An arginine on one helix of MlaB, the anti-anti-sigma factor of the ABC-type phospholipid uptake system of Shewanella, is the landmark of this binding site: the starting nanobody surrounds it with backbone hydrogen bonds from CDR3.

The target sequence is: MVEFVQQGNICHLKGRLSQDQVIALWPQRQSLLSQDTQILSLSELEYSDSAGVAFLLALVRQHATPLQLCSASAQLKKLIDLYDLQSFFSEEAN

The starting nanobody, our first lead, is: QVQLVESGGGLVQPGGSLRLSCAASGFTSPGQFLLLLGWFRQAPGQGLEAVAAIIELDGGAYYADSVKGRFTISRDNSKNTLYLQMNSLRAEDTAVYYCAAGLVSESGYGSGESYWGQGTLVTVSS

Modelled complex:
């Protein structure tokens, strides 16, 4: 169970982002964030797995402007490294 | 551009089986990566429900609780085809089944895309 809590230009993800949540949320993923969102705060994301990483990647890349992930857990950073996905989350394209 | 074409739907009796196919094309664009291939369904008067999906990062298969043990998702990469084997079908499985693909681009923003087929009808009735 994952919750999206918008506070200005920051969206806080809370709870669990795993296969069940990713598949259930996939059809409406484009409406989960406001267009003004600039930061996804992951400090309250208690759990994520490979499906969660895929979903975060989809959110970041579908967004019309750059999104910055903040406070990602060590586990999540290890998964991003494991799948060699840093370039997809990086704002360093310029 | 990605195109998805479902087939294999039809009328079947309860307890029967069907195999759905989704022929996919257009995945060869440079810099695009497939994240998800899956099946979703919509029964009359209901919202869209996830049925099964493959998450490309780890190759893992996900199934909705309502279909676990009865349905199997699989993929033939040589034919770019996604399958859903549906066994022990029940009346509540009656729905239009949609194949879906989620892709992302390594470059640019606003470029992540979801593609959907037109659907194939499965009717489970005596």
């Amino acid at each position: 169970m994952v919750e999206f809590v918008q506070q200005g230009n920051i969206c806080h993800l809370k709870g669990r982002l795993s296969q069940d949540q990713v598949i259930a949320l996939w059809p409406q993923r484009q409406s989960l964030l406001s267009q003004d969102t600039q930061i996804l705060s992951l400090s309250e994301l208690e759990y994520s797995d490979s499906a969660g990483v895929a979903f975060l990647l989809a959110l970041v890349r579908q967004h019309a402007t750059p999104l910055q992930l903040c406070s990602a857990s060590a586990q999540l950073k290890k998964l991003i490294d494991l799948y060699d996905l840093q370039s997809f989350f990086s704002e360093e394209a310029n | 551009q990605v195109q998805l074409v479902e087939s294999g739907g039809g009328l079947v009796q309860p307890g029967g089986s069907l195999r759905l196919s989704c022929a996919a094309s257009g995945f060869t664009s440079p810099g695009q990566f497939l994240l998800l291939l899956g099946w979703f369904r919509q029964a009359p008067g209901q919202g869209l429900e996830a049925v099964a999906a493959i998450i490309e990062l780890d190759g893992g298969a996900y199934y909705a609780d309502s279909v676990k043990g009865r349905f199997t998702i699989s993929r033939d990469n040589s034919k770019n085809t996604l399958y859903l084997q549906m066994n022990s079908l029940r009346a509540e499985d009656t729905a239009v089944y949609y194949c879906a693909a989620g892709l992302v681009s390594e470059s640019g923003y606003g470029s992540g895309e979801s593609y959907w087929g037109q659907g194939t009808l499965v009717t489970v009735s005596s």

All structures here are computed rather than measured, so every effect on binding is a prediction. Numbering runs sequentially along each chain, not by an antibody scheme, and mutations are always in the binder.

How would binding shift with Phe33→Ile, Ser107→Arg and Gly112→Ser? Phe33 in CDR1 rests on target Phe88, while the other two, in CDR3, graze target Arg61, the landmark arginine.

It would probably not shift, and the lead stays. Ile33 still meets target Phe88, Arg107 only brushes the surface, and Ser112 makes no lasting contact. Position 33 apparently needs no aromatic ring.

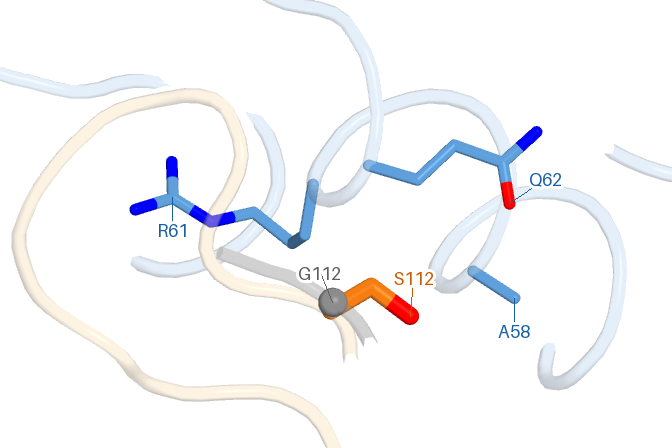
Gly112→Ser near target Ala58, Arg61 and Gln62, with the old residue gray, the new one orange and the target blue. Here and below, any dashes link polar atoms that lie close in one sampled model; some don't hold up in repeat predictions, and the text doesn't count them.

How do Val104→Trp and Ser114→Glu change binding? In CDR3, Val104 sits against target Leu57, Ala58 and Arg61, and Ser114 hydrogen-bonds to target Arg29.

They erode predicted binding severely, leaving no reliable pose. Tryptophan may be too bulky to lie against the helix, though its effect cannot be separated from the glutamate's.

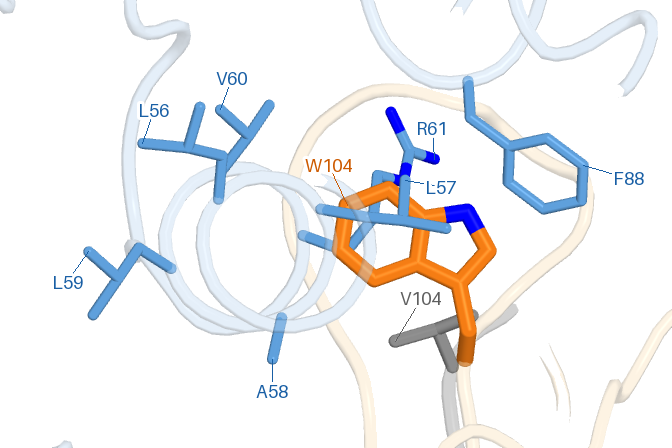
Val104→Trp, laid onto the earlier pose, beside target Leu57, Ala58, Arg61 and Phe88.

Does binding get better or worse with Tyr109→Gly and Gly112→Arg? Tyr109 in CDR3 covers the target loop of Ala64, Thr65 and Pro66; Gly112 skims target Gln30, Arg61 and Gln62.

Much worse, most likely, and the binder cannot be placed with confidence. Glycine removes the ring that covers the loop, and the new arginine may crowd or repel target Arg61.

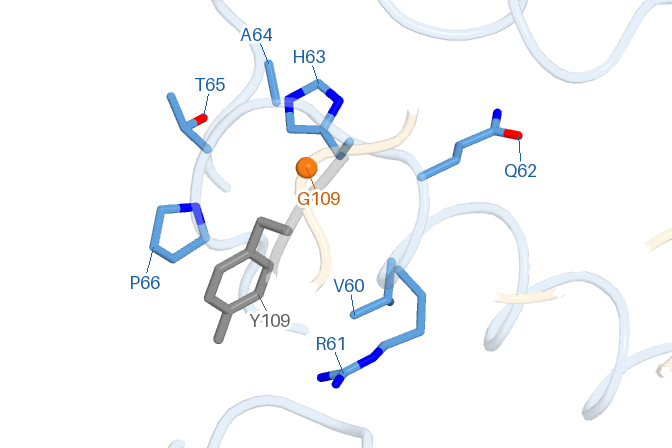
Tyr109→Gly beside target Ala64, Thr65 and Pro66.

Is pairing Ser105→Asn with Tyr109→Gly bad news for binding? Ser105 makes a backbone hydrogen bond to target Arg61, near the loop where Tyr109 lies.

Yes, predicted binding suffers badly, with no convincing pose. Two designs that strip away the ring now fare alike, which suggests that it matters, although neither tests its loss alone.

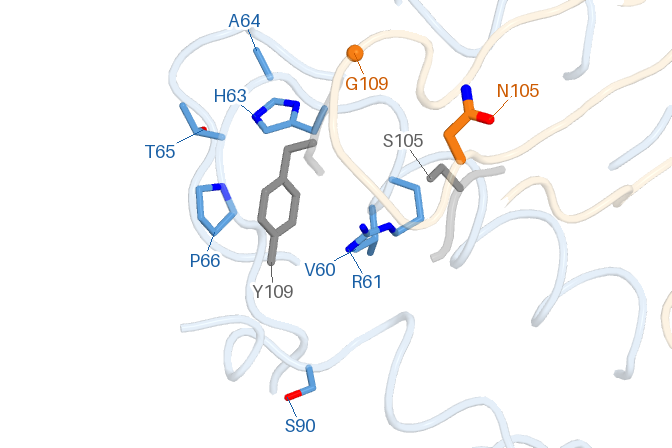
Tyr109→Gly and Ser105→Asn, laid onto the earlier pose, near target Arg61, Ala64 and Pro66.

Does a design with Ala61→Pro and Val104→Ile bind more tightly than the current lead? Ala61 in CDR2 just reaches target Gln19, and Val104 leans on the helix bearing target Arg61.

No, it is predicted to bind less tightly, and its placement is uncertain. Proline may distort the CDR2 backbone, or even one extra carbon may be too much at position 104.

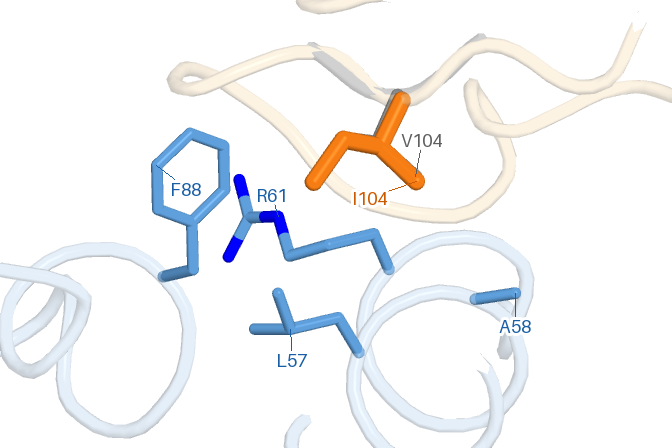
Val104→Ile among target Leu57, Ala58, Arg61 and Phe88.

Suppose you might order a design with Ser29→Lys, Phe33→Val and Gly112→Ser: does it bind better or worse? Ser29 has no stable partner, Phe33 meets target Phe88, and Gly112 lightly touches target Arg61 and Gln62.

Neither; the prediction is about the same, and the lead stays. Lys29 remains unengaged and Val33 keeps its contact. Ser112 now lies against target Arg61 and Gln62, bonding backbone to backbone with the former, but binder Asp65 comes close to target Asp20. Repulsion there may offset any gain.

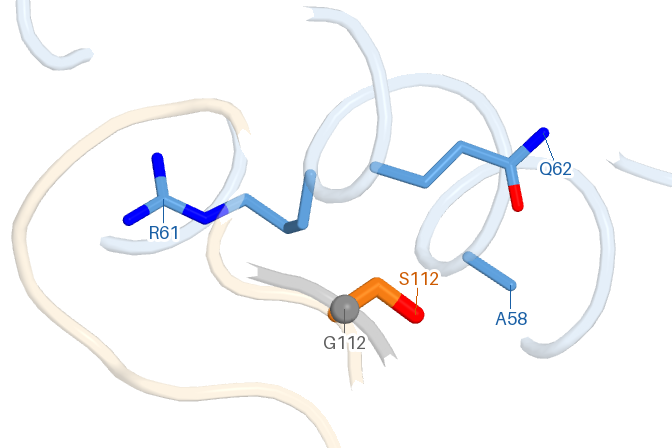
Gly112→Ser beside target Ala58, Arg61 and Gln62.

How would binding shift if the binder took on Phe33→Leu and Tyr109→Phe? The old rings contact target Phe88 and the Ala64–Pro66 loop, respectively.

It would probably strengthen, and this design becomes the current lead. Leu33 holds on to target Phe88, while Phe109 keeps the loop and adds target Glu91; binder Val104 loses target Ala58. The ring at 109 seems to suffice without its hydroxyl, but either mutation could supply the gain.

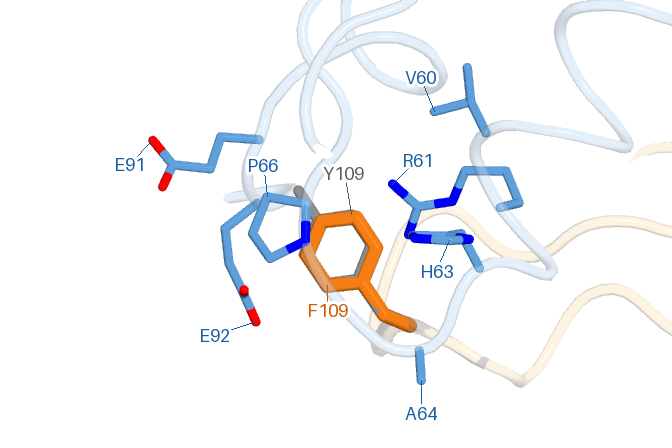
Tyr109→Phe near target Ala64, Pro66 and Glu91.

What do Leu35→Ile and Ile55→Tyr do to binding? Leu35 in CDR1 spans target Trp26, Ala54, Leu57 and Ala58, and Ile55 in CDR2 rests on target Ala51.

They erode modelled binding. Tyr55 gains hydrogen bonds to the backbone of target Gln19 and Ile23, but Ile35 reaches only target Trp26 and Ala54. Among other shifts, binder Leu57 loses target Val53 and binder Ser114 loses target Arg29. The new contacts apparently fail to repay these losses.

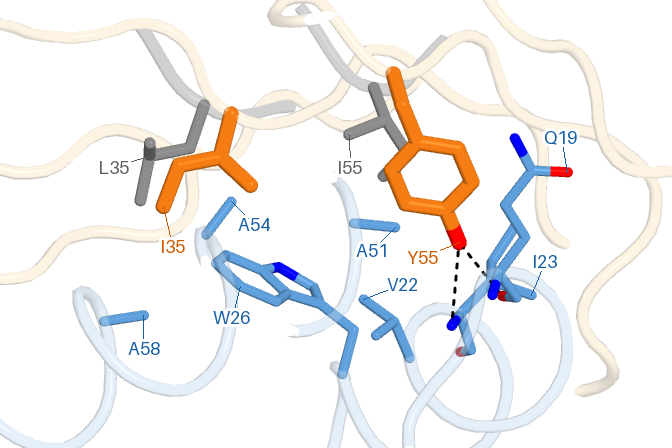
Ile55→Tyr and Leu35→Ile facing target Gln19, Ile23, Trp26 and Ala54.

Is binding better or worse with Leu33→Pro and Leu57→Asp? Leu33 touches target Phe88, and the binder's Leu57, in CDR2, nestles among target Val53, Ala54, Tyr83 and Leu85.

Far worse, most likely, with no dependable pose. Burying a carboxylate in that greasy patch would cost it its water, and proline may also bend CDR1.

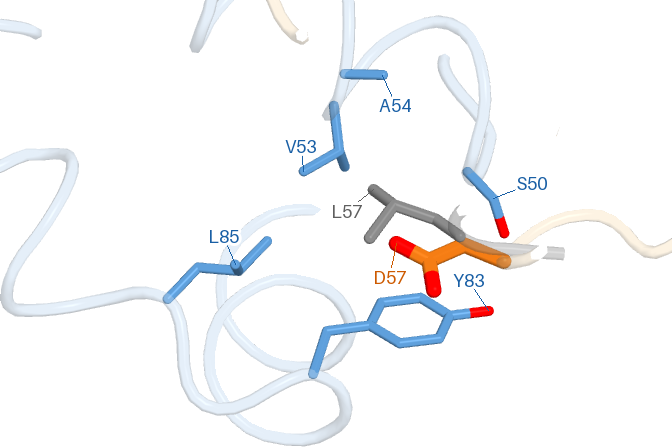
Leu57→Asp, laid onto the earlier pose, among target Val53, Ala54, Tyr83 and Leu85.

Are Leu33→Tyr and Gly110→Arg bad news for binding? Leu33 lies on target Phe88, while Gly110 pairs its backbone with those of target Arg61 and His63.

Yes, predicted binding suffers greatly, and no clear pose emerges. Since position 33 accepts phenylalanine, suspicion falls more on Arg110: glycine allows backbone angles and a close approach that this turn may need.

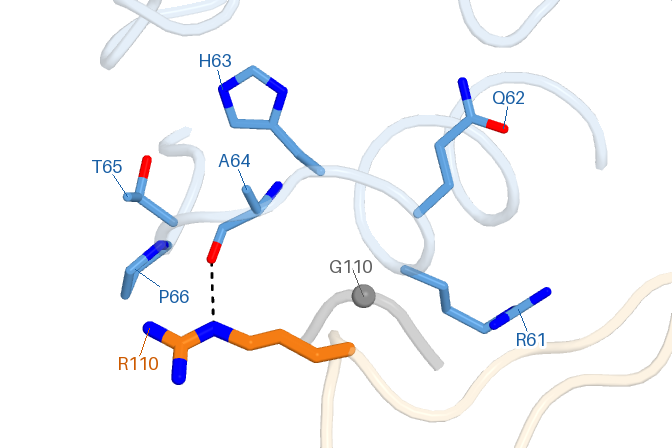
Gly110→Arg beside target Arg61, Gln62 and His63.

Do Ile55→Met and Asp58→His make the binder hold more tightly? These CDR2 residues sit against target Ala51 and Ser50, respectively.

No, it is expected to hold far less tightly, and its position is unresolved. A longer, more flexible methionine and a bulkier histidine may fit poorly against these small residues, but the contacts do not identify the cause.

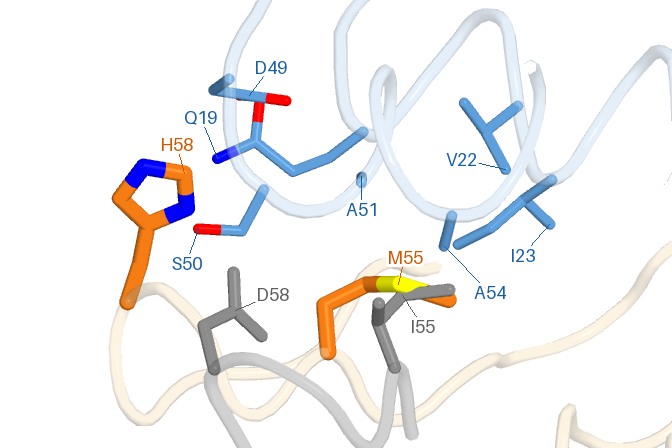
Ile55→Met and Asp58→His, laid onto the earlier pose, near target Ser50 and Ala51.

If you ordered Val104→Ile, Ser105→Gly and Glu106→Met, would you get better or worse binding? Val104 now contacts target Leu57, Arg61 and Phe88. The other two make backbone bonds to that arginine, and Glu106 also bonds to target Ser87 and touches Phe88.

Worse; predicted binding drops steeply, without a trustworthy pose. Isoleucine at 104 again accompanies a loss, though glycine may loosen the loop and methionine is a poor partner for target Ser87.

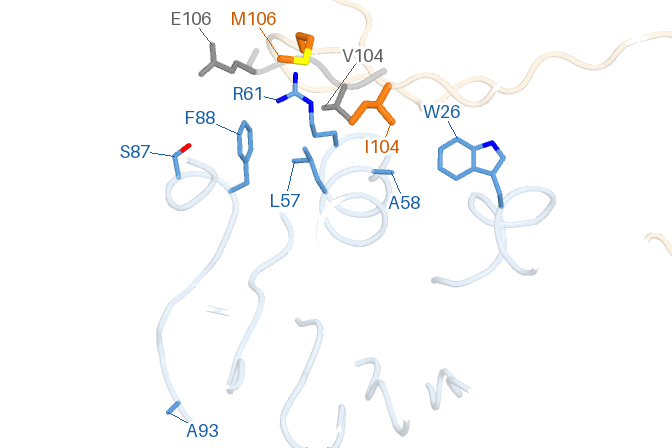
Val104→Ile and Glu106→Met near target Leu57, Arg61, Ser87 and Phe88.

How would binding shift with Leu36→Met, Phe109→Met and Gly110→Thr? Leu36 meets target Trp26, Phe109 covers the target loop around Pro66, and Gly110 bonds to the backbone of target Arg61 and His63.

It would likely weaken a great deal, and the complex is poorly defined. Losing both the ring and the glycine plausibly undoes the CDR3 turn; the share due to Met36 is unknown.

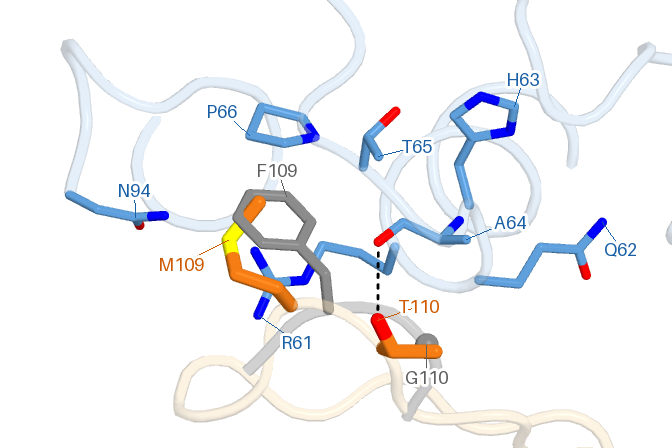
Phe109→Met and Gly110→Thr along target Arg61 through Pro66.

How do Leu35→Gly and Leu57→Phe change binding? Both leucines touch target Ala54, the first also reaching target Trp26 and the second target Tyr83 and Leu85.

They sharply erode computed binding, leaving no settled pose. Glycine probably opens a cavity in the hydrophobic interface, while phenylalanine may overfill the neighboring patch.

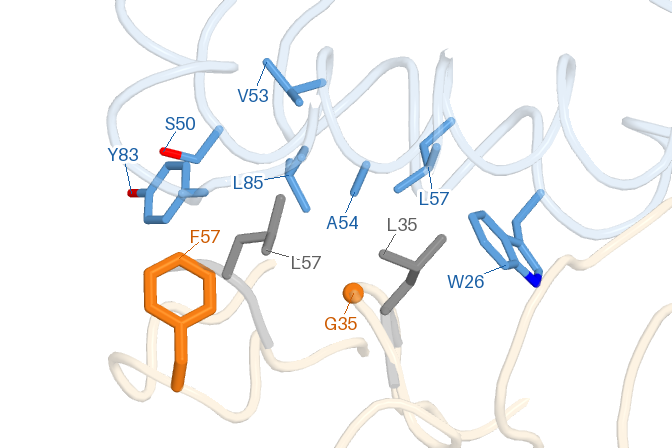
Leu57→Phe and Leu35→Gly, laid onto the earlier pose, near target Trp26, Ala54, Tyr83 and Leu85.

Does binding get worse or better with Val104→Phe and Phe109→Gln? Val104 fits against target Leu57, Arg61 and Phe88, and Phe109 against target Ala64–Pro66 and Glu91.

Much worse, most likely, and the model gives no credible placement. As before, extra bulk at 104, loss of the ring at 109, or both could be responsible.

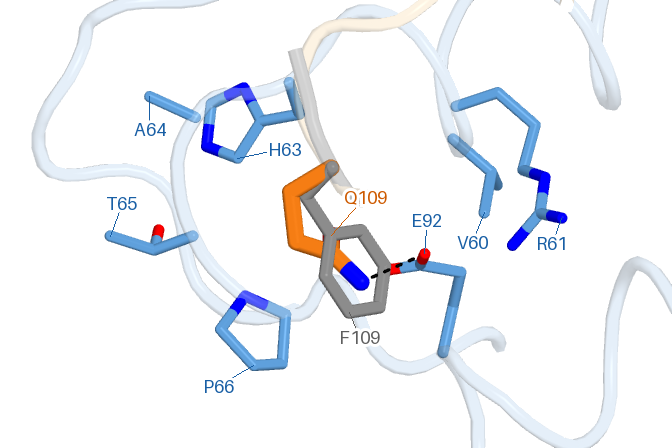
Phe109→Gln beside target Ala64, Thr65 and Pro66.

Are Gly102→Ser and Glu106→Arg bad news for binding? Gly102 in CDR3 hardly reaches target Trp26; Glu106 engages target Arg61, Ser87 and Phe88.

No, predicted binding rises, making this the current lead. Ser102 lies against target Trp26 and hydrogen-bonds to it and to target Arg29. Arg106 keeps the glutamate's contacts despite the reversed charge. Elsewhere, framework Lys68 gains a salt bridge with target Asp20, though binder Leu35 loses target Ala54. Serine plausibly fills a small polar gap, but neither mutation is tested alone.

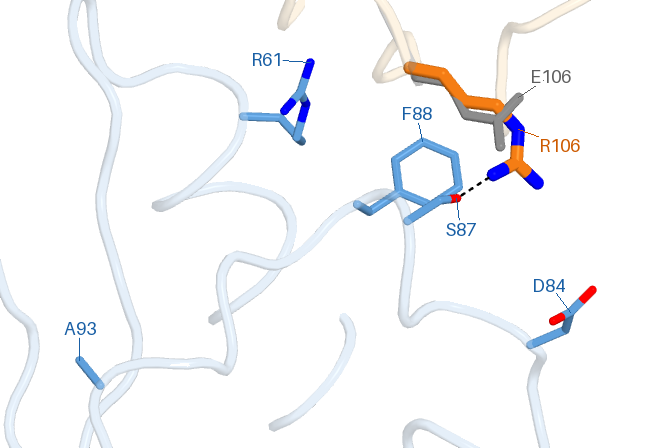
Glu106→Arg near target Arg61, Asp84, Ser87 and Phe88.

Does a design with Leu36→Gln and Ser102→Thr bind more tightly than the current lead? Both old residues touch target Trp26, and Ser102 also bonds to target Arg29.

No, far less tightly in the prediction, with no firm pose. Glutamine puts a polar amide where leucine meets the indole, and threonine's added methyl may not fit.

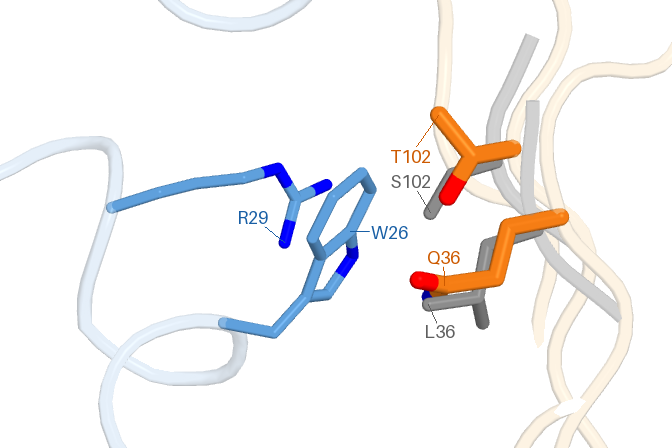
Ser102→Thr and Leu36→Gln, laid onto the earlier pose, beside target Trp26 and Arg29.

Would ordering Tyr62→Thr, Ser107→Arg and Ser114→Asp get you better or worse binding? Tyr62 in CDR2 rests on target Gln19 and Ala51, Ser107 grazes target Arg61, and Ser114 bonds to target Arg29.

Better; predicted binding improves, and all three mutations enter the current lead. Thr62 hydrogen-bonds to the backbone of target Gln19 and touches target Ile23, Asp114 forms a salt bridge with target Arg29, and binder Leu35 regains target Ala54. Arg107 stays peripheral, so the other two mutations seem the likelier contributors.

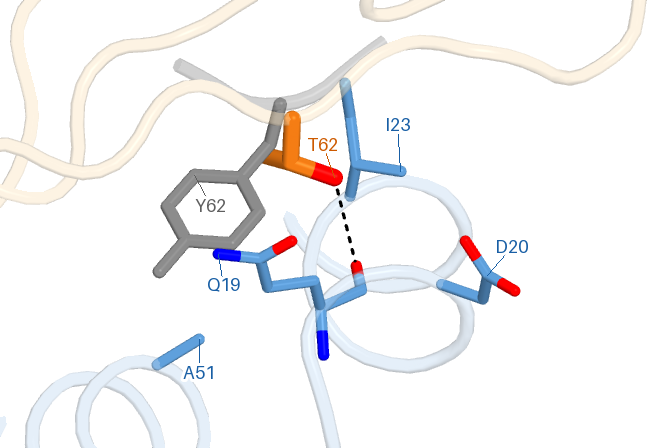
Tyr62→Thr among target Gln19, Asp20, Ile23 and Ala51.

How would binding shift with Ala61→Leu and Gly112→Ser? Ala61 only brushes target Gln19, as Gly112 does target Arg61 and Gln62.

It would probably strengthen, and both mutations are kept. Leu61 makes a backbone hydrogen bond to target Gln19, and Ser112 settles against target Gln62. Ser112 also appears in two neutral designs, so the gain may come from leucine adjusting CDR2, or from serine in its new context.

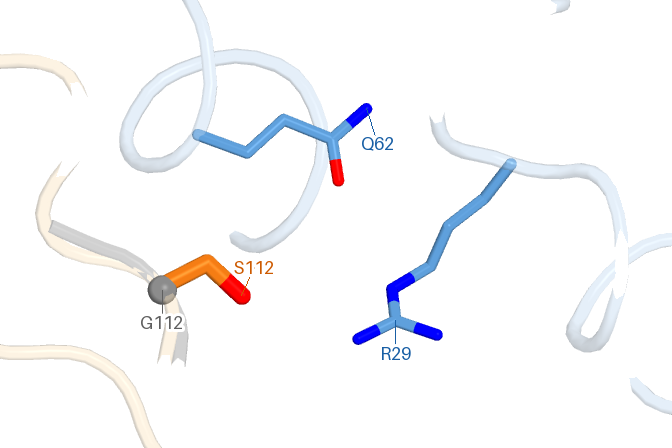
Gly112→Ser near target Arg29 and Gln62.

This last design is the best overall, predicted to bind far better than the start and with a confidently modelled interface. It carries Phe33→Leu, Ala61→Leu, Tyr62→Thr, Gly102→Ser, Glu106→Arg, Ser107→Arg, Tyr109→Phe, Gly112→Ser and Ser114→Asp.

Its sequence is: QVQLVESGGGLVQPGGSLRLSCAASGFTSPGQLLLLLGWFRQAPGQGLEAVAAIIELDGGLTYADSVKGRFTISRDNSKNTLYLQMNSLRAEDTAVYYCAASLVSRRGFGSSEDYWGQGTLVTVSS

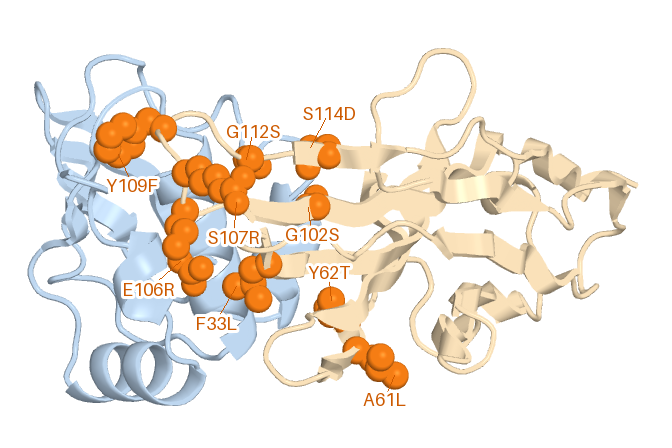
The final complex, with the target pale blue, the binder pale orange and side chains that differ from the start as orange spheres.

The predictions favor a binder that wraps CDR3 backbone around target Arg61 and lays closely fitting aliphatic side chains on the nearby helices. In CDR3, that means a compact valine at 104, an aromatic ring at 109 over the target loop, and glycine at 110. In the other loops, it means leucines at 35 and 36 against target Trp26, isoleucine at 55 on target Ala51, and leucine at 57 by target Tyr83 and Leu85. Binder position 33 accepts several hydrophobic residues, and 106 keeps its contacts with either charge.

Around that core, the predictions favor short polar side chains with specific partners: Ser102 for target Trp26 and Arg29, Asp114 for that same arginine, and Thr62 for the backbone of target Gln19. They disfavor designs that enlarge 104 or Ser102, replace Gly110, remove the ring at 109, or put charge, polarity or cavities among the core leucines. Because every design changes several residues at once, these preferences are inferences, best supported at 104, 109 and 110, where the same pattern recurs.